The starting design was an antibody Fv, with heavy-chain and light-chain variable domains, directed against a rhodanese-like domain-containing protein from Actinomycetota. All structures and binding effects described here are model predictions, and experiments might show something different. Residues are numbered sequentially along each chain, not by an antibody scheme.

Target: MTDWEHPADAATAAGYFSARLACETDCADVAVARADPDLGGRLVVIDARSADAYAAGHLPGAVRLPEPTVESLAAFGDDALLVTYCWGPHCNGATKLASRIAALGFGVREMLGGVWGWQQEGFELETQS

Starting design: VH: EVQLQESGPSLVKPSQTLSLTCSVTGDSVSSHQRSWIRKFPGNKLEYMGYINKKGVLFYHPSLKSRISITRDTSKNQYYLQLNSVTTEDTATYYCASERHGVWGAGTTVTVSS VL: DIVLTQSPATLSVTPGDSVSLSCRASQSVNRRLHWYQQKSHESPRLLIKYATSLASGIPSRFSGSGSGTDFTLSINSVETEDFGMYFCQQRYSVPSTFGGGTKLEIK

The predicted pose of the binder on its target:
């Protein structure tokens, strides 16, 4: 049960939410970045789901990277902006993948909402590139 | 403003090692991925390889047994070595910083006896 | 390796004409396709990055379009300084590869 009487102090909460903003993004912001003439080419949207789920429908231009390595991440180029996603709020696959990417020394954000959030915004999925 | 300049011999004998230097100005050589690209007679371009800011190397598979890319942060330079050259290695060699869209002026290397 | 096929090999035009140059990839490169101009005895000059983004200092008569496998470089009202070689590069998959080029020449 939430302890409504004792939230974190303001300094703790500010630090936590600032870190979340630095590590997360949302579906609308990803859609805007995809349309941007410069950011869109730099964006690498990584589907953390299974190969079957990916084949059935994924974010436009998304790729799978189930086993990231320094070499495979470096292959995207030094200007790449990495974003992970999964099914939706109940799936932590994108968080786990982002953690592995960050541990290898690469910047990364998680897209909140996953495929579910993407479709709730009215955006379409792609089945083949 | 990032600038790149190749230097090295213009003539190399077959079976020798081709060694080229790229001097970088305007930023640190380790700040970005640095590559070597060559252009053959007939205008065909070949991406030879890179060293990225973390020191990770990529070499074109056809060159992997003969190529070495290194860097020296104290001199702000990076280097190409290509071992056991043949006349088929005659080309104009470019160093490049692709993030900036900047290539060196190129240096033509002829491999001939 | 991803093969980039440029067409036509040569394009002869009069200054003031508008032209389109094609680059086709053997598999998707998303938007990671770049266009360069190279004049005789000069280093390549980046024109378009990420298929559509005009590089710094490049005149607005140049534009790029496409995504996936089919890409176009357009020059609206060709000027005399535009004649030379044009080539595309993909940086989607290693090894990075280049197209064979299109020579833009005066008619």
């Amino acid at each position: 049960m939430t302890d409504w009487e004792h939230p974190a102090d303001a300094a703790t909460a500010a630090g936590y939410f600032s870190a979340r903003l630095a590590c997360e993004t949302d579906c609308a912001d990803v859609a805007v970045a995809r349309a941007d003439p410069d950011l869109g080419g730099r964006l690498v949207v990584i589907d953390a789901r299974s190969a079957d789920a990916y084949a059935a429908g994924h974010l436009p231009g998304a790729v799978r990277l189930p086993e990231p390595t320094v070499e495979s991440l470096a292959a995207f180029g030094d200007d790449a902006l990495l974003v992970t996603y999964c099914w939706g709020p109940h799936c932590n696959g994108a968080t786990k993948l982002a953690s592995r990417i960050a541990a290898l020394g690469f910047g990364v954000r998680e897209m909140l909402g996953g495929v579910w959030g993407w479709q709730q915004e009215g955006f379409e999925l792609e089945t083949q590139s | 403003e990032v600038q790149l300049q190749e230097s090295g011999p213009s003539l190399v004998k077959p079976s020798q090692t081709l060694s080229l230097t790229c001097s970088v100005t305007g930023d640190s050589v380790s700040s970005h991925q640095r590559s070597w690209i060559r252009k053959f007679p007939g205008n065909k371009l070949e991406y030879m390889g890179y060293i990225n800011k973390k020191g990770v190397l990529f070499y074109h598979p056809s060159l992997k047994s003969r190529i070495s890319i290194t860097r020296d942060t104290s001199k702000n330079q990076y280097y190409l070595q290509l071992n056991s050259v043949t006349t088929e290695d005659t080309a104009t060699y470019y160093c490049a910083s692709e993030r900036h869209g900047v290539w060196g002026a190129g240096t033509t290397v002829t491999v001939s006896s | 390796d991803i093969v980039l096929t440029q067409s036509p090999a040569t394009l002869s035009v009069t200054p003031g004409d508008s032209v389109s140059l094609s680059c086709r990839a053997s598999q998707s490169v998303n938007r990671r396709l770049h266009w360069y101009q190279q004049k005789s005895h000069e280093s390549p000059r980046l024109l378009i990055k990420y298929a559509t983004s005009l590089a710094s200092g490049i005149p607005s008569r140049f534009s790029g379009s496409g995504s996936g496998t089919d890409f176009t470089l357009s020059i609206n009202s060709v000027e005399t300084e535009d004649f030379g070689m044009y080539f595309c590069q993909q940086r989607y998959s290693v090894p990075s590869t280049f197209g064979g080029g299109t020579k833009l020449e005066i008619k």

The light chain lay along the target's Arg34 to Arg42 stretch. Light-chain Arg31 and Arg32 hydrogen-bonded to target backbone, while light-chain Arg32 and Lys49 formed salt bridges with target Asp79 and Asp38, respectively. The heavy chain covered the neighbouring surface, around target Val70, Asp78, Gly105 and Phe106.

## Round 1: light-chain S53V

Light-chain Ser53, in CDR-L2, rested against target Pro37 and was replaced by valine. The predicted affinity declined sharply from that of the starting design. The variant could not be placed reliably on the target. A branched, nonpolar side chain may be poorly suited to a position so near target Asp38.

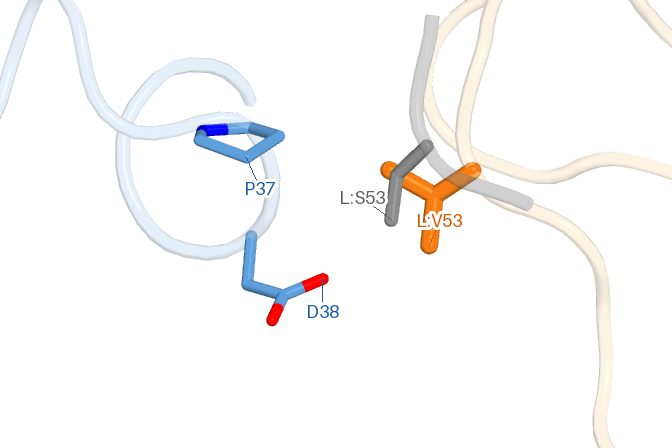
Light-chain S53V is shown near target Pro37 and Asp38, with the old side chain gray, the new one orange and target residues blue. These views use one predicted model apiece and draw its polar contacts as dashes; a bond that most other predictions lack is treated as absent in the text.

## Round 2: light-chain S28E

Light-chain Ser28, in CDR-L1, had no consistent contact with the target. Introducing glutamate gave a large decline in predicted binding, and no dependable pose emerged. The contacts do not explain this, although added negative charge may be unwelcome against an acidic target.

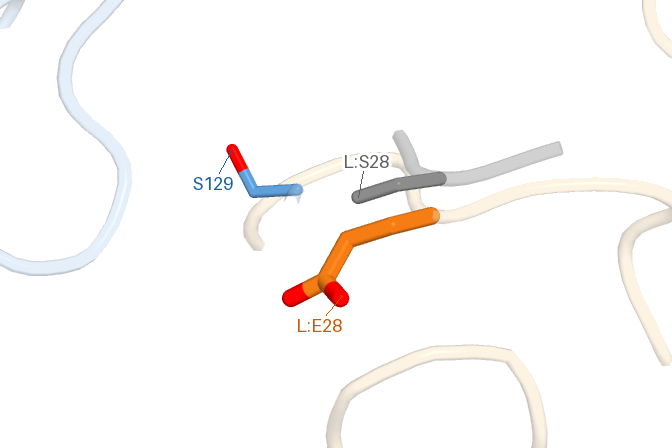
Light-chain S28E is shown with target Ser129.

## Round 3: light-chain N30E

Light-chain Asn30, in CDR-L1, hydrogen-bonded to the backbone of target Gly61. Replacing it with glutamate weakened predicted binding and left the pose uncertain. An asparagine amide can donate a hydrogen bond and a carboxylate cannot, so the link to Gly61 was plausibly lost.

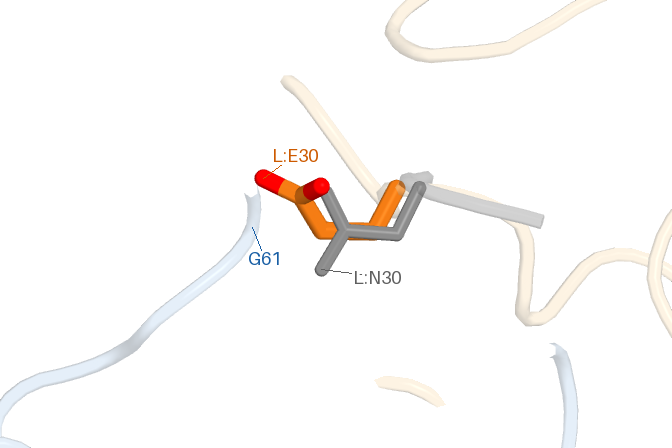
Light-chain N30E is shown with target Gly61.

## Round 4: heavy-chain R99E

Heavy-chain Arg99, in CDR-H3, lay against target Asp79 and close to the like charge of target Arg42. Its replacement by glutamate was predicted to destabilize the complex severely, and no reliable arrangement was found. Any relief from repulsion by Arg42 was probably outweighed by putting a carboxylate beside target Asp78 and Asp79.

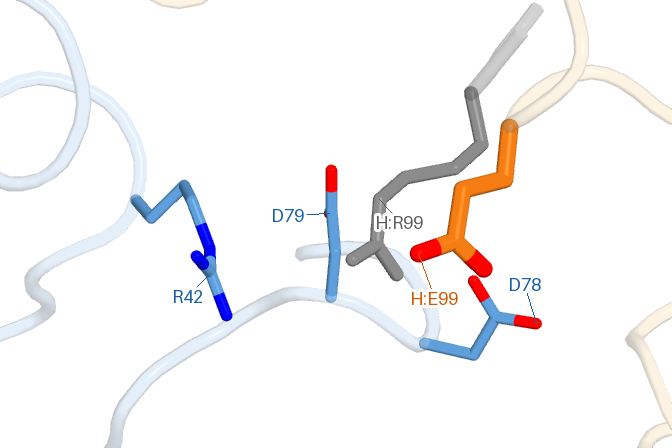
Heavy-chain R99E is shown with target Arg42, Asp78 and Asp79.

## Round 5: heavy-chain K54H

Heavy-chain Lys54, in CDR-H2, packed against target Gly105 and Phe106 and hydrogen-bonded to the Gly105 backbone. Compared with the best design so far, the computed effect of histidine here was negative for binding. The pose was unresolved. Histidine is shorter, stiffer and mostly uncharged, and may not reach what lysine reached.

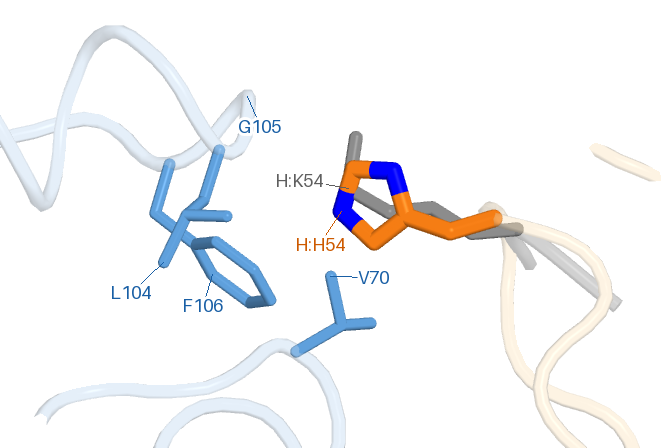
Heavy-chain K54H is shown with target Val70, Leu104, Gly105 and Phe106.

## Round 6: light-chain R32G, Y50L and Y92L

Three light-chain residues were replaced together. Arg32, changed to glycine, had paired with target Asp79 and bonded to the backbone of target Arg42 and Phe76. Tyr50, changed to leucine, had lain against target Gly41 and Arg42 and hydrogen-bonded to Asp79. Tyr92, also changed to leucine, had only grazed target Val63 and Ala75.

The predicted binding outlook was strongly negative, with no credible pose. Removing the polar groups that engaged target Asp79 and the nearby backbone is a likely cause, but the replacements cannot be judged separately.

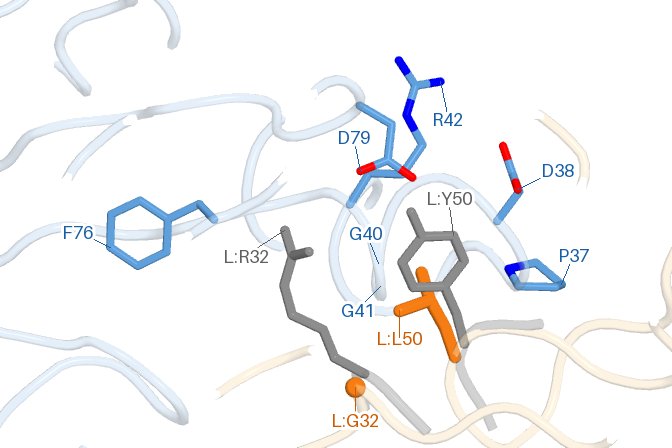
Light-chain Y50L and R32G are laid onto the earlier design's pose, with target Pro37, Asp38, Gly40, Gly41, Arg42, Phe76 and Asp79.

## Round 7: light-chain N30G

Light-chain Asn30, the partner of target Gly61, was next replaced by glycine. Predicted affinity fell far below that of the best design so far, and the variant had no well-defined placement. Glycine adds no charge, which suggests that losing the amide matters in itself. It may also have loosened the loop.

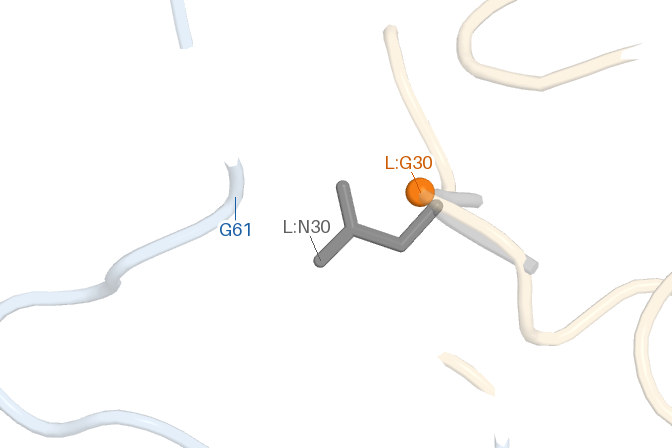
Light-chain N30G is shown with target Gly61.

## Round 8: light-chain N30R

The same light-chain asparagine, bonded to target Gly61, was replaced by arginine. This brought a steep decline in modelled binding, again without a trustworthy pose. Arginine can donate hydrogen bonds but is much longer. Together, the three variants suggest that this site needs a compact, neutral donor.

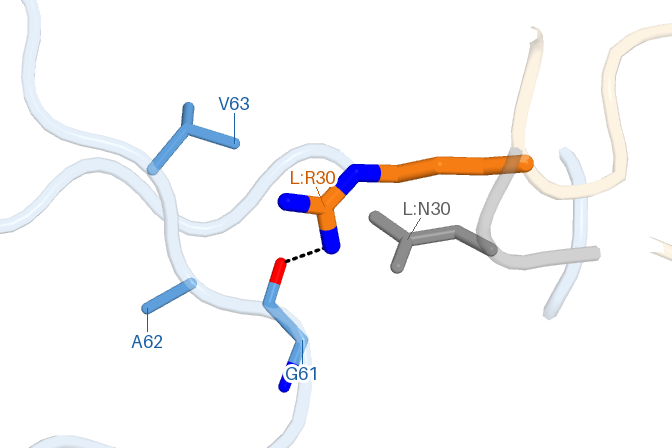
Light-chain N30R is shown with target Gly61, Ala62 and Val63.

## Round 9: light-chain T52R

Light-chain Thr52, in CDR-L2, made only glancing contact with target Pro37. Replacing it with arginine improved predicted binding, and the replacement was carried forward. The arginine likewise just brushed Pro37, so direct contacts did not account for the gain. Positive charge near target Asp36 and Asp38 may have helped.

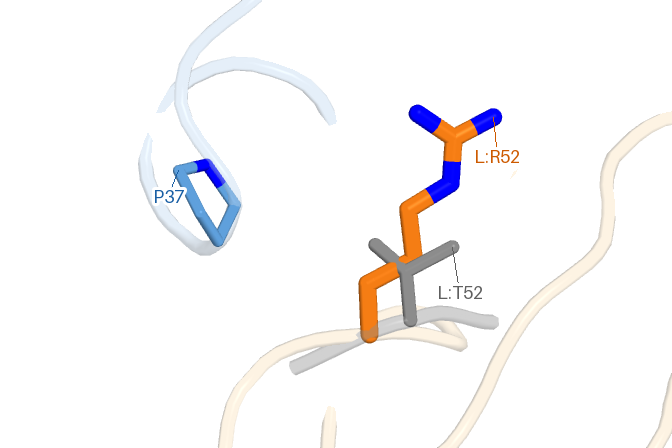
Light-chain T52R is shown with target Pro37.

## Round 10: heavy-chain Q33R and K54H, light-chain R52T

Heavy-chain Gln33, in CDR-H1, which lay against target Asp78 and made a backbone hydrogen bond with it, became arginine. Heavy-chain Lys54, at target Gly105 and Phe106, became histidine, and light-chain Arg52, beside target Pro37, reverted to threonine.

The combination was predicted to destabilize the complex greatly, and its pose could not be established. K54H had already been unfavorable alone and R52T undid the previous gain, so the result said little about Q33R.

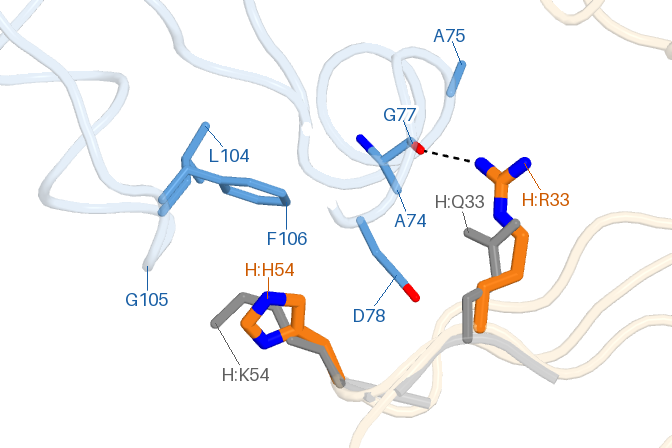
Heavy-chain Q33R and K54H are shown with target Ala74, Ala75, Gly77, Asp78, Leu104, Gly105 and Phe106.

## Round 11: heavy-chain Q33R

Heavy-chain Gln33, against target Asp78, was now replaced by arginine alone. Relative to the best design so far, the computed effect was positive for binding, and Q33R was retained.

The arginine kept the backbone bond with target Asp78 and added a hydrogen bond to the backbone of target Ala74. That residue lies near the end of a helix, where exposed carbonyls suit a long, positively charged donor. The light chain also packed more extensively against target Gly41, Val63 and Asp79, although light-chain Arg32 lost a bond to Gly41. Heavy-chain Arg99 no longer sat close to target Arg42.

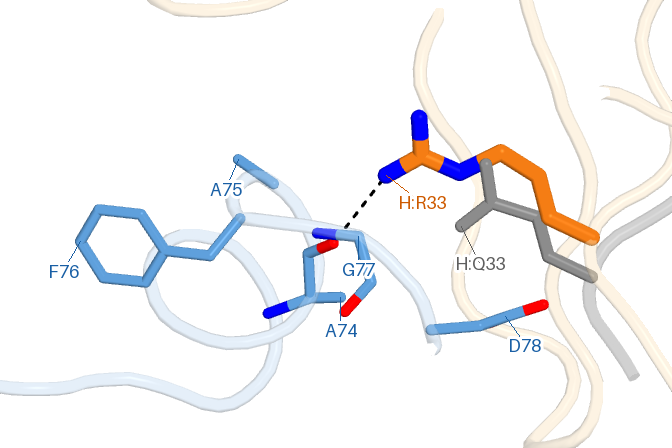
Heavy-chain Q33R is shown with target Ala74, Ala75, Phe76, Gly77 and Asp78.

## Round 12: heavy-chain N52W, light-chain R31Q and Y92W

Heavy-chain Asn52, in CDR-H2, which scarcely reached target Ala74 and Asp78, became tryptophan. Light-chain Arg31 became glutamine; it had bonded to the backbone of target Arg34, Asp36 and Pro37 and packed against Pro37, Gly40 and Gly41. Light-chain Tyr92, in CDR-L3 and resting on target Val63, became tryptophan.

The predicted outlook for binding was positive, and all three replacements were carried forward. Heavy-chain Trp52 covered target Ala74, Gly77, Asp78 and Phe106. Light-chain Gln31 kept the bond to target Arg34 and the packing on both glycines, and light-chain Trp92 stayed on target Val63. Heavy-chain Arg33 gained a bond to the backbone of target Ala75, while heavy-chain Lys54 left target Gly105 and Phe106. Broader aromatic packing or less positive charge near target Arg34 could have helped, but this round did not distinguish them.

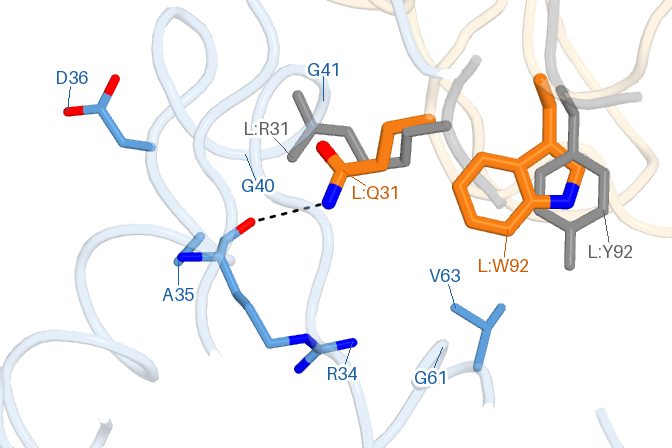
Light-chain R31Q and Y92W are shown with target Arg34, Ala35, Asp36, Gly40, Gly41, Gly61 and Val63.

## Round 13: heavy-chain R99W, light-chain S53D and V94T

Heavy-chain Arg99 became tryptophan. At this stage it bonded to the backbone of target Asp78, packed on Asp78 and Asp79, and was again near target Arg42. Light-chain Ser53, now hydrogen-bonded to target Asp38, became aspartate. Light-chain Val94, in faint contact with target Ala75, became threonine.

Predicted affinity declined from that of the best design so far. Heavy-chain Trp99 kept the packing but lost the hydrogen bond, and light-chain Asp53 placed a like charge beside target Asp38. Light-chain Thr94 remained peripheral. Either of the first two changes could explain the decline.

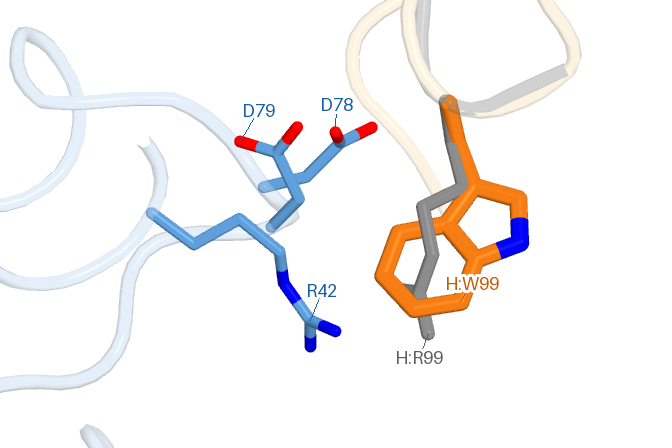
Heavy-chain R99W is shown with target Arg42, Asp78 and Asp79.

## Round 14: heavy-chain K53R, light-chain R32M and R52K

Heavy-chain Lys53, which bonded to the backbone of target Gly105 and lay on Phe106, became arginine. Light-chain Arg32, bonded to the backbone of target Gly41, Arg42 and Phe76, became methionine. Light-chain Arg52, which by now bonded to the backbone of target Ala35 and Asp36 and packed on Pro37, became lysine.

Introducing these gave a large drop in predicted binding and no reliable pose. R32M is a plausible cause, since methionine cannot reproduce arginine's hydrogen bonds, but the two charge-preserving replacements may also have contributed.

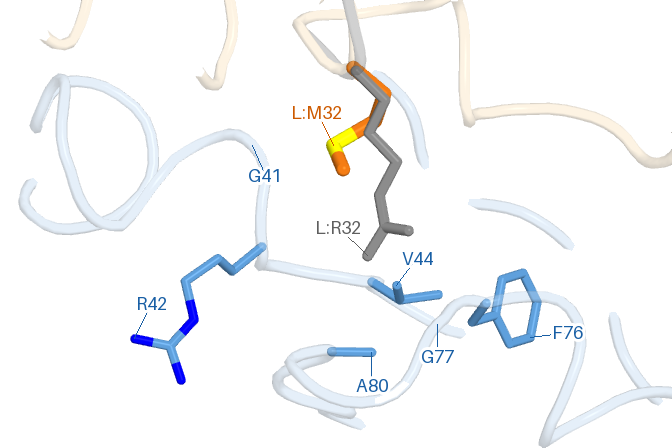
Light-chain R32M is laid onto the earlier design's pose, with target Gly41, Arg42, Val44, Phe76, Gly77 and Ala80.

## Round 15: heavy-chain W52N

Heavy-chain Trp52, which covered target Ala74, Gly77, Asp78 and Phe106, was returned to asparagine. This had essentially no effect on predicted binding, and the tryptophan design was kept.

The asparagine made little contact, and heavy-chain His32 and Arg33 lost packing around target Asp78. In apparent compensation, heavy-chain Lys54 returned to target Gly105 and Phe106, and heavy-chain Arg99 formed a salt bridge with target Asp79. The gain in round 12 therefore probably came from one or both light-chain replacements.

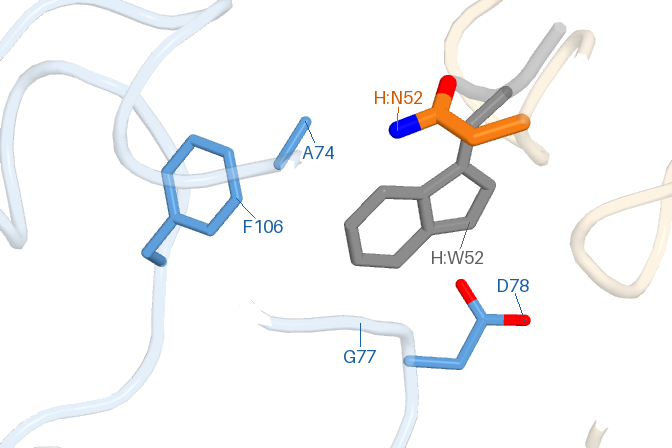
Heavy-chain W52N is shown with target Ala74, Gly77, Asp78 and Phe106.

## The final design

The best design overall came from round 12 and carried heavy-chain Q33R and N52W with light-chain R31Q, T52R and Y92W. Its predicted binding was far better than that of the starting design, and its interface was modelled with confidence.

Final design: VH: EVQLQESGPSLVKPSQTLSLTCSVTGDSVSSHRRSWIRKFPGNKLEYMGYIWKKGVLFYHPSLKSRISITRDTSKNQYYLQLNSVTTEDTATYYCASERHGVWGAGTTVTVSS VL: DIVLTQSPATLSVTPGDSVSLSCRASQSVNQRLHWYQQKSHESPRLLIKYARSLASGIPSRFSGSGSGTDFTLSINSVETEDFGMYFCQQRWSVPSTFGGGTKLEIK

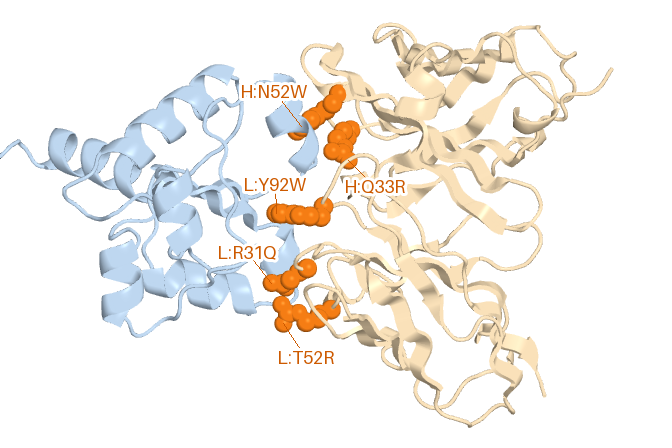
The whole final complex is shown with the target pale blue, the binder pale orange and the side chains that differ from the start as orange spheres.

## What the target wants from a binder

The predictions favor hydrogen-bond donors that reach the target's exposed backbone, often with a positive charge. Arginine suited heavy-chain position 33, facing target Ala74, Ala75 and Asp78, and light-chain position 52, facing target Ala35 to Pro37. Target Gly61 was best served by light-chain Asn30. Light-chain Arg32 and Tyr50 appear central around target Gly41, Arg42, Phe76 and Asp79, although they were only replaced in combinations.

The models also favor keeping heavy-chain Arg99 beside target Asp78 and Asp79, heavy-chain lysines near target Val70, Gly105 and Phe106, and light-chain Ser53 beside target Asp38. Light-chain Gln31, at target Arg34, and Trp92, on target Val63, were favorable as a pair, whereas heavy-chain position 52 accepted tryptophan or asparagine about equally.

The predictions argue against adding acidic residues, particularly near target Asp38, Asp78 and Asp79, and against trading the interface's donors for nonpolar side chains. They do not support positive charge everywhere: at light-chain position 30, fit appeared to matter more.